The target is a phage gp6-like head-tail connector protein, from a family that helps join a phage's capsid to its tail. The site is a largely helical surface, with small and hydrophobic side chains flanked by charged ones, next to an acidic loop.

Target sequence: MVVTLNEMKNYLRVDYDEDDALIESIIGASERLCMDVVRMDSLEEFSAVENAKISVLYAAAYLYEHREEADHRALTLTLRALLFGARKEAF

The starting binder is a nanobody, numbered sequentially along its chain: QVQLQESGGGLVQPGGSLRLSCAASGFTSDKYFEYWVRQAPEKGLEWVSTIFWDGDTTYYKDSVKGRFTVSRDNAKNTLYLQMNSLKPEDAAQYYCARFDIGGGFKYYRGQGTQVTVSS

Co-folded model of the target and the binder:
Amino acid sequence: MVVTLNEMKNYLRVDYDEDDALIESIIGASERLCMDVVRMDSLEEFSAVENAKISVLYAAAYLYEHREEADHRALTLTLRALLFGARKEAF
Amino acid sequence: QVQLQESGGGLVQPGGSLRLSCAASGFTSDKYFEYWVRQAPEKGLEWVSTIFWDGDTTYYKDSVKGRFTVSRDNAKNTLYLQMNSLKPEDAAQYYCARFDIGGGFKYYRGQGTQVTVSS
């Protein structure tokens, strides 16, 4: 796990437990979205990427508030910007 | 053209069971999330369950855990929700949704199927 449930709840400022299962699913989804951006298939490998944690926090917070929207192009662009340094450093 | 089509809704008595299906067509991505949401009259959308494309990673809203089972058949490209021990509070329009990772994080939702539980 790049981000724990408690870390995510603190980032969201959620102090109740009713959304725990939803937040856990969103964290899992967000990790996989970020891994696709950097083209990694291993969560262990992704966890070592610069900005991995903040990227997952951002993606999860975005989806928590916007999960019902039809198009998430803004999320895609933001994640590419956040993870750009990791790709650039690989060259 | 991509489509999600739900089926299997209907009227059941409290304690009854229904199995919802969501047939997906036209999608080309191998990486996606699928989930069920529901909407009761004059209420917002409520998340019910999520399944990842590996077929093994699942999450459930606490109020349905142990009663509902999400699954998928990859050969038929179909998502299922087995609903047991139905309660009046489960009555809603049920939608399947899909979030494609390939192609820019696109969200799709079907037209829904109605589940009614007589009190």

Nothing here is measured: the structures and outcomes all come from a model that predicts structure. Each round mutates the best nanobody so far, called the reference, and the mutations carry forward only if the variant beats it.

Is binding better after F33R/Y107F? In the starting nanobody, F33 in CDR1 rests on target A29, while Y107 in CDR3 lies against target E68 and E69 and shares a backbone hydrogen bond with A70. No, it is predicted to be far worse. The model cannot place the variant reliably. A charge beside a small hydrophobic residue may be costly, but either mutation could be responsible.

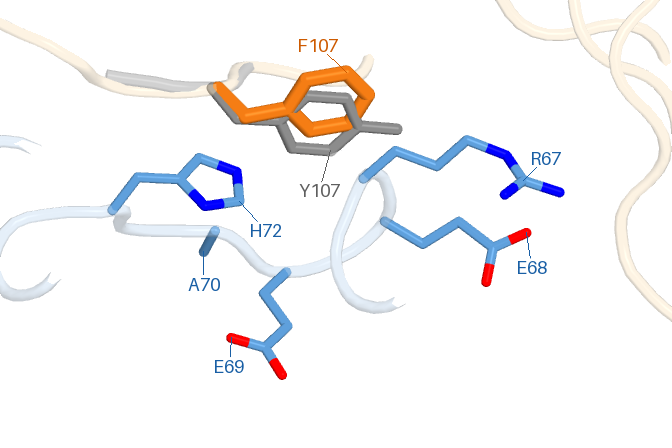
Y107F overlaid on the earlier pose near target R67 to A70 and H72, with the old side chain gray, the new one orange and target residues blue. Throughout, dashed lines are the polar contacts of just the one model drawn; the discussion ignores those that don't recur across predictions.

True or false: W53D/K106R weakens binding? W53 in CDR2 leans on target R32, and K106 in CDR3 sits near target R73, another positive charge. False; predicted binding improves, and this variant becomes the reference. D53 makes no lasting contact, and R106 only grazes target A70 and D71. The close approach to R73 is gone, so reduced repulsion may help, though neither mutation is tested alone.

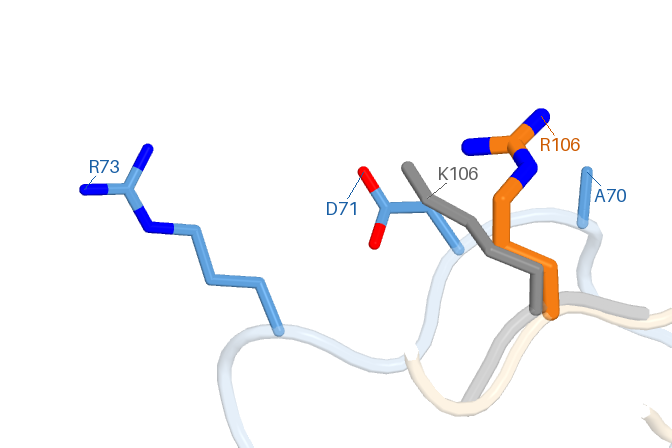
K106R with target A70, D71 and R73.

Which way does F52M/Y107T shift affinity? F52 in CDR2 covers target G28, A29 and R32, and Y107 lies along the acidic loop. Downward; affinity likely drops. M52 reaches the same residues, while T107 keeps the backbone bond and trades the tyrosine's packing for a hydrogen bond to target H72. Nearby, nanobody L45 gains target E68, F105 gains target H72, and I101 loses target R32. A flexible methionine may cover the flat glycine-alanine patch less well than a ring does.

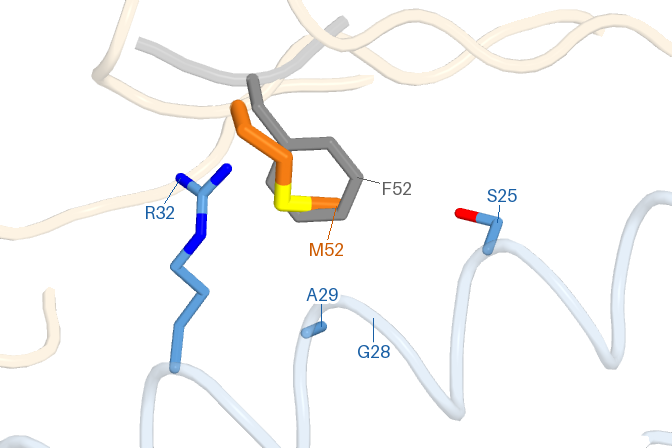
F52M with target S25, G28, A29 and R32.

If we make F33Y/F52M/I101T, do we lose affinity? F33 and F52 meet around target A29, and I101 in CDR3 touches target R32, L33 and D36. Yes, predicted affinity falls sharply. No dependable binding arrangement emerges. All three positions face the same helix, so their effects may compound.

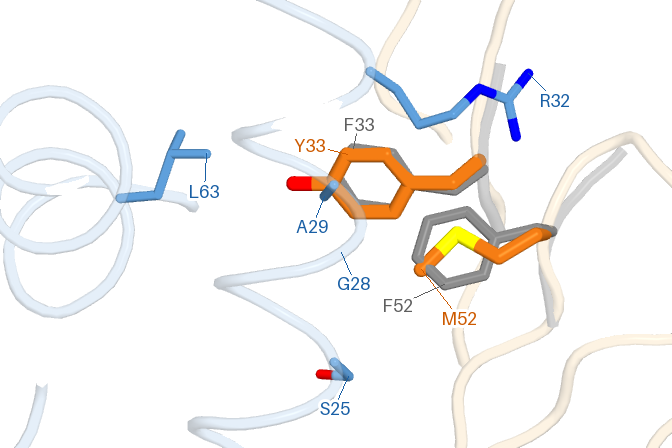
F52M and F33Y with target S25, G28, A29, R32 and L63.

Would D53W/R106K/Y107E impair recognition? D53 has no regular partner, R106 skims target A70 and D71, and Y107 rests on target E68 and E69. Yes, modelled recognition is badly impaired, and the complex is left undefined. This variant is simply the starting design plus Y107E, which points to the glutamate, probably repelled by the acidic loop.

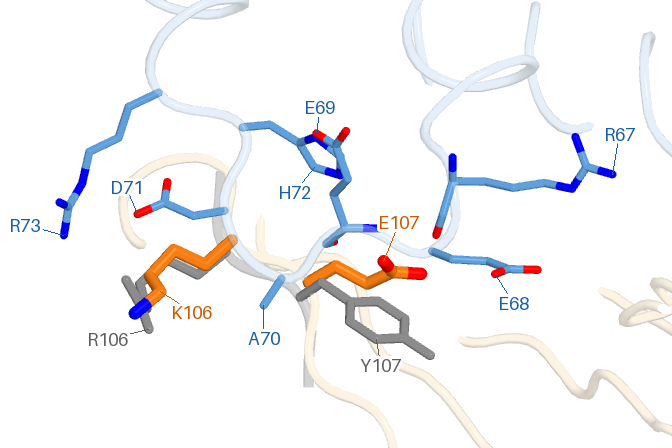
Y107E and R106K with target R67 through R73.

Does K31F/F99R/R106K bind better, or not? K31 in CDR1 forms salt bridges with target D36 and D41, F99 in CDR3 nestles against target L33, L63 and H72, and R106 brushes the loop. It is predicted to bind far worse, with no trustworthy placement. Removing salt bridges and pushing a charge toward leucines are both plausible causes.

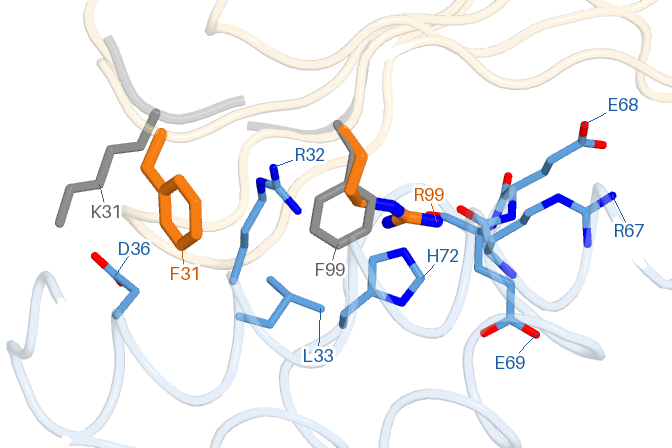
F99R and K31F overlaid on the earlier pose near target R32, L33, D36, R67 to E69 and H72.

True or false: with F52M/R106K/Y107F, the nanobody falls behind the reference? F52 sits over target G28, A29 and R32, while R106 and Y107 face the acidic loop. True; computed binding is much weaker. The model settles on no clear complex, so contacts cannot tell us why.

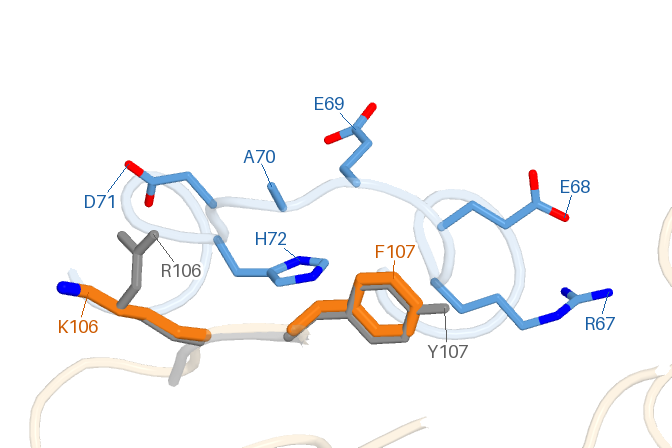
Y107F and R106K with target R67 through H72.

Where does affinity go with F52M/I101T/F105Y? F52 and I101 both touch target R32 and its neighbors, and F105 in CDR3 lies among target L33, V37, T76 and L79. Steeply downward, the prediction says. The variant's position is uncertain, but putting hydroxyls at two positions that meet target L33 could spoil hydrophobic packing.

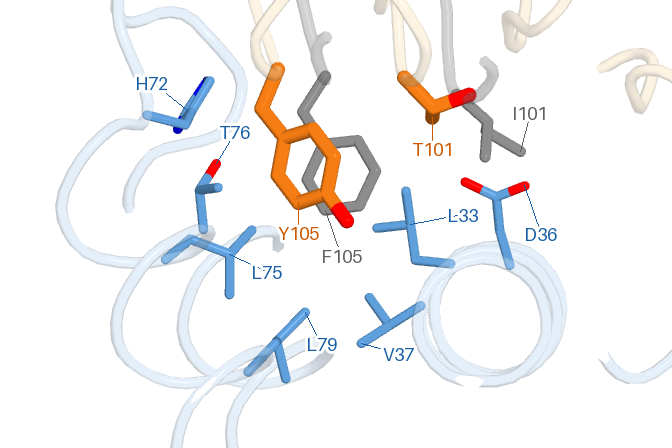
F105Y and I101T with target L33, D36, V37, H72, L75, T76 and L79.

Does Y59E/F99Y cost us affinity? Y59 in CDR2 lies on target E24 and S25, and F99 on target L33, L63 and H72. Yes, expected affinity falls a long way, and no convincing complex forms. The new glutamate may repel target E24, and the added hydroxyl may be hard to bury.

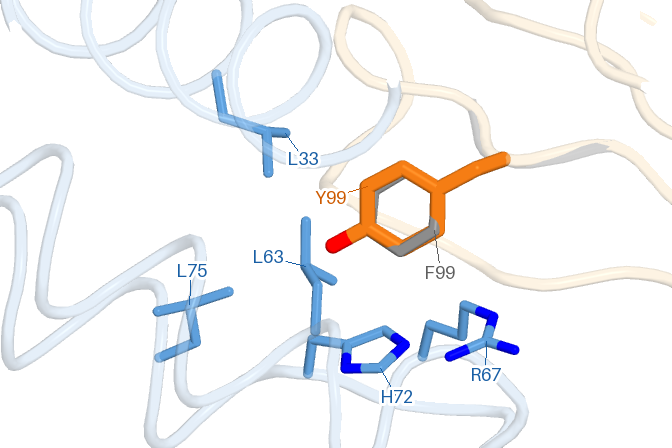
F99Y overlaid on the earlier pose near target L33, L63, R67, H72 and L75.

Is it true that R106S/Y107E would impair recognition? R106 lightly touches target A70 and D71, and Y107 covers target E68 and E69. True; predicted recognition suffers greatly. S106 just reaches target A70. E107 keeps the backbone bond and rests against that alanine too, but the packing on both target glutamates is gone. Charge repulsion is again a likely contributor.

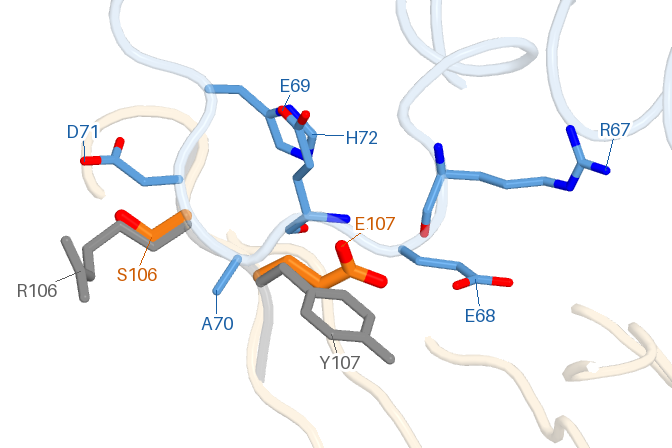
Y107E and R106S with target R67 through H72.

Is binding better after F99W/I101N? F99 contacts target L33, L63 and H72, and I101 contacts target R32, L33 and D36. No, it is modelled as worse. W99 keeps target L63 and H72, reaches R67 and hydrogen-bonds to its backbone, while N101 bonds to target D36. Neither touches target L33 any longer, suggesting that the new polar bonds do not repay the lost hydrophobic contact.

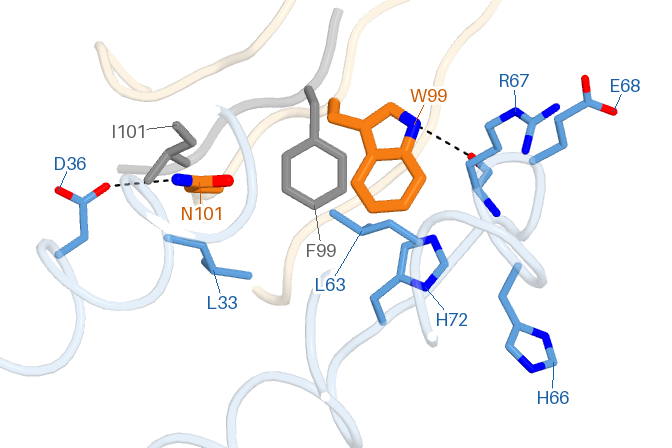
F99W and I101N with target L33, D36, L63, H66 to E68 and H72.

True or false: I101T/Y107F binds less well than the reference? I101 spans target R32, L33 and D36, and Y107 lies over target E68 and E69. True, and by a wide predicted margin. T101 retains only target L33, and nanobody K31 loses its salt bridge to target D36. F107 preserves the tyrosine's contacts, and L45 picks up target E68. The visible losses cluster near position 101, though the missing hydroxyl at 107 may matter too.

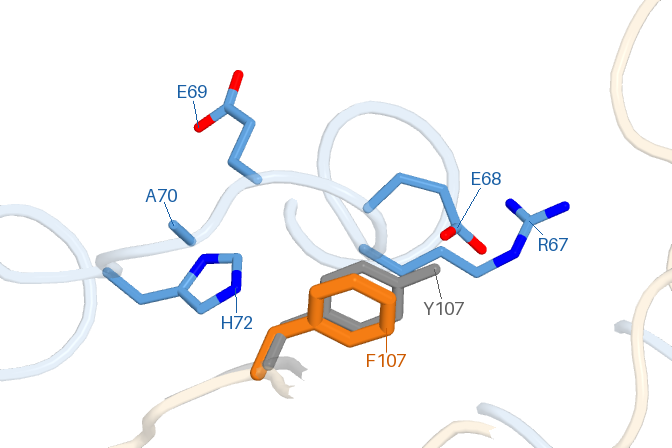
Y107F with target R67 to A70 and H72.

In which direction does Y32L/F33Y/Y107T move affinity? Y32 in CDR1 has no stable target contact, F33 sits on target A29, and Y107 rests on target E68 and E69. Upward; affinity likely rises, and this becomes the reference.

Nanobody L32 now presses against target R32 and L33, while Y33 stays on target A29. T107 keeps the backbone bond to target A70 and adds hydrogen bonds to H72 and the backbone of R67. Target E68 gains packing from nanobody L45 and Y35, plus a hydrogen bond from the latter. In exchange, K31 loses target D36, T50 loses target S25, and I101 loses target R32. The smaller threonine may let its neighbors close around the loop. Since Y107T also appears in a losing variant with F52M, the credit belongs to the combination.

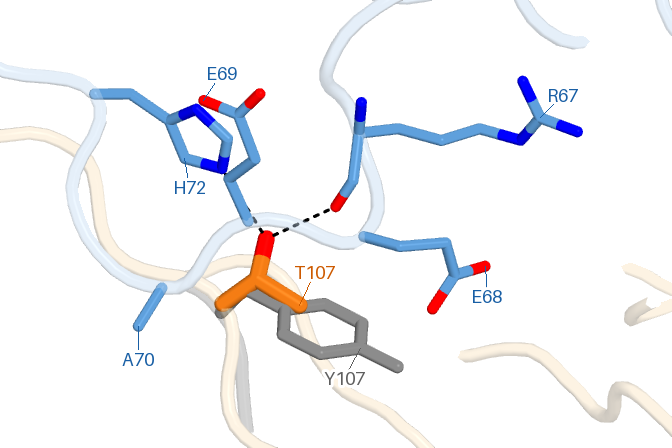
Y107T with target R67 to A70 and H72.

If we make F52M/R106K/T107F, do we lose affinity? F52 covers target G28, A29 and R32, R106 now rests on target A70, and T107 bonds to target R67, A70 and H72. Yes, computed affinity falls heavily. M52 loses target G28, and K106 only skims the loop. F107 meets target L63, R67 and H72, but keeps only the hydrogen bond to A70. Nanobody Y35 lets go of target E68 and F99 of target H72, although D53 gains a salt bridge to target R32. The bulky ring probably disrupts the polar network at the loop.

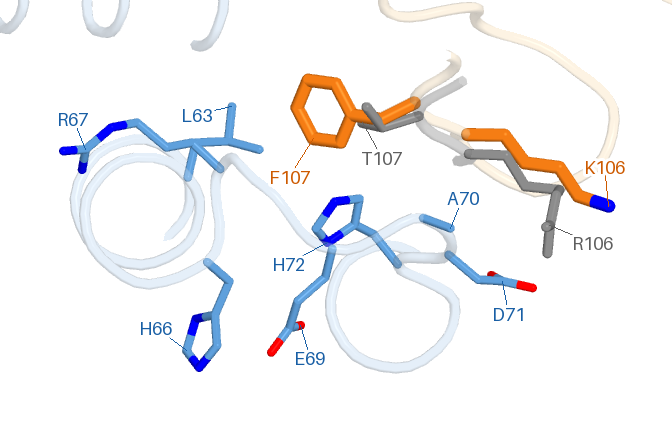
T107F and R106K with target L63, H66, R67 and E69 through H72.

Would recognition suffer with T57D/R106N? T57 in CDR2 just brushes target R32, and R106 lies against target A70. Yes, severely, according to the prediction. The variant has no reliable placement, and these modest contacts do not explain so large a loss.

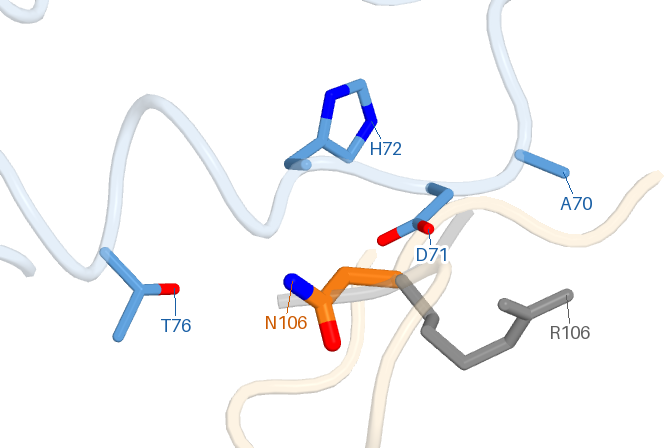
R106N overlaid on the earlier pose near target A70, D71, H72 and T76.

Does L32W/R106M improve binding, or not? Nanobody L32 sits against target R32 and L33, and R106 against target A70. It does not; predicted binding is far worse. W32 finds no lasting partner, while M106 lies on target A70 and D71. Nanobody Y35 loses target E68 and T107 its bond to target R67, despite new contacts between K31 and target D41 and between T107 and target A70. Tryptophan, like the original tyrosine, may be too large to settle where leucine does.

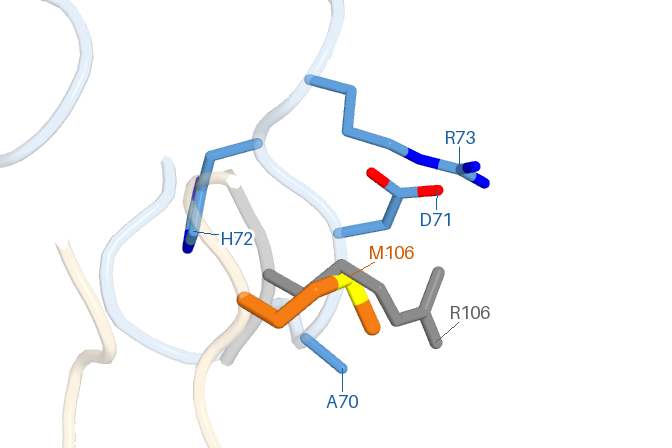
R106M with target A70 through R73.

Which way does F52L/G104Y push affinity? F52 lies across target G28, A29 and R32, and G104 in CDR3 grazes target T76. Downward; affinity likely drops a great deal, with no well-defined complex. Leucine lacks the ring's flat face, and tyrosine may crowd the target or distort CDR3, but the two effects cannot be separated.

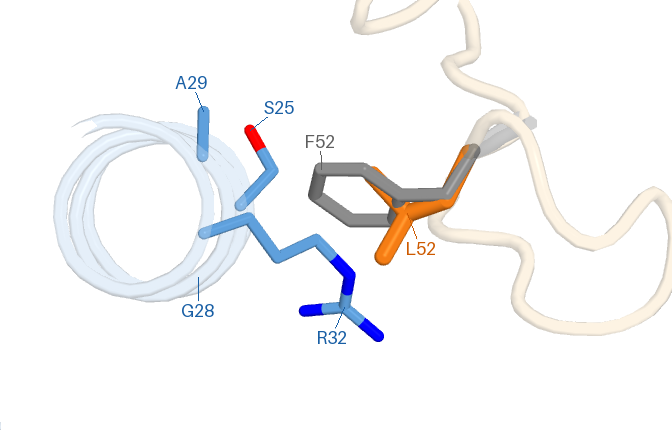
F52L overlaid on the earlier pose near target S25, G28, A29 and R32.

The best design overall carries Y32L/F33Y/W53D/K106R/Y107T. It is predicted to bind far better than the start, with moderate confidence in the modelled interface.

Final sequence: QVQLQESGGGLVQPGGSLRLSCAASGFTSDKLYEYWVRQAPEKGLEWVSTIFDDGDTTYYKDSVKGRFTVSRDNAKNTLYLQMNSLKPEDAAQYYCARFDIGGGFRTYRGQGTQVTVSS

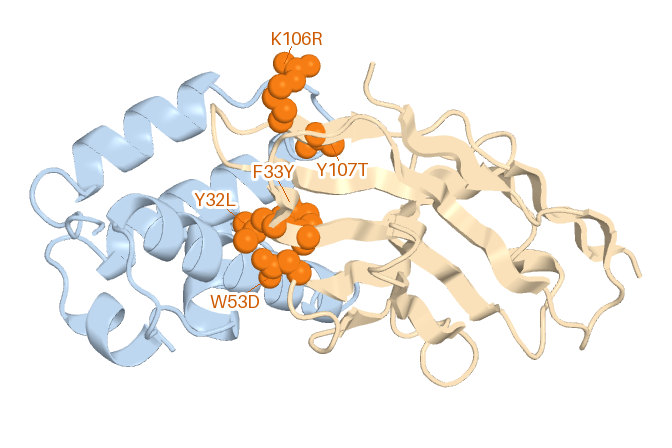
The final complex, with the target pale blue, the nanobody pale orange and side chains that differ from the start as orange spheres.

On the target's helices, the predictions favor hydrophobic cover. Nanobody W47 sits on target A21 and L22, Y59 on target E24 and S25, and the rings of F52 and Y33 around target A29. Nanobody L32, F99 and F105 surround target L33, with I101 alongside on target D36. A salt bridge from D54 to target R32 borders this patch.

At the acidic loop, they favor hydrogen bonds and complementary charge. A small, polar T107 bonds to target R67, A70 and H72, while Y35, L45 and R109 gather around target E68 and R106 rests on target A70.

The predictions argue against glutamate or phenylalanine at 107, methionine or leucine at 52, polar replacements for I101, and new charges at 33, 59 or 99. Variants that replace F99, G104 or F105, or put tryptophan at 32, also fare worse. Because every round changes several residues, these preferences are best read as patterns across combinations.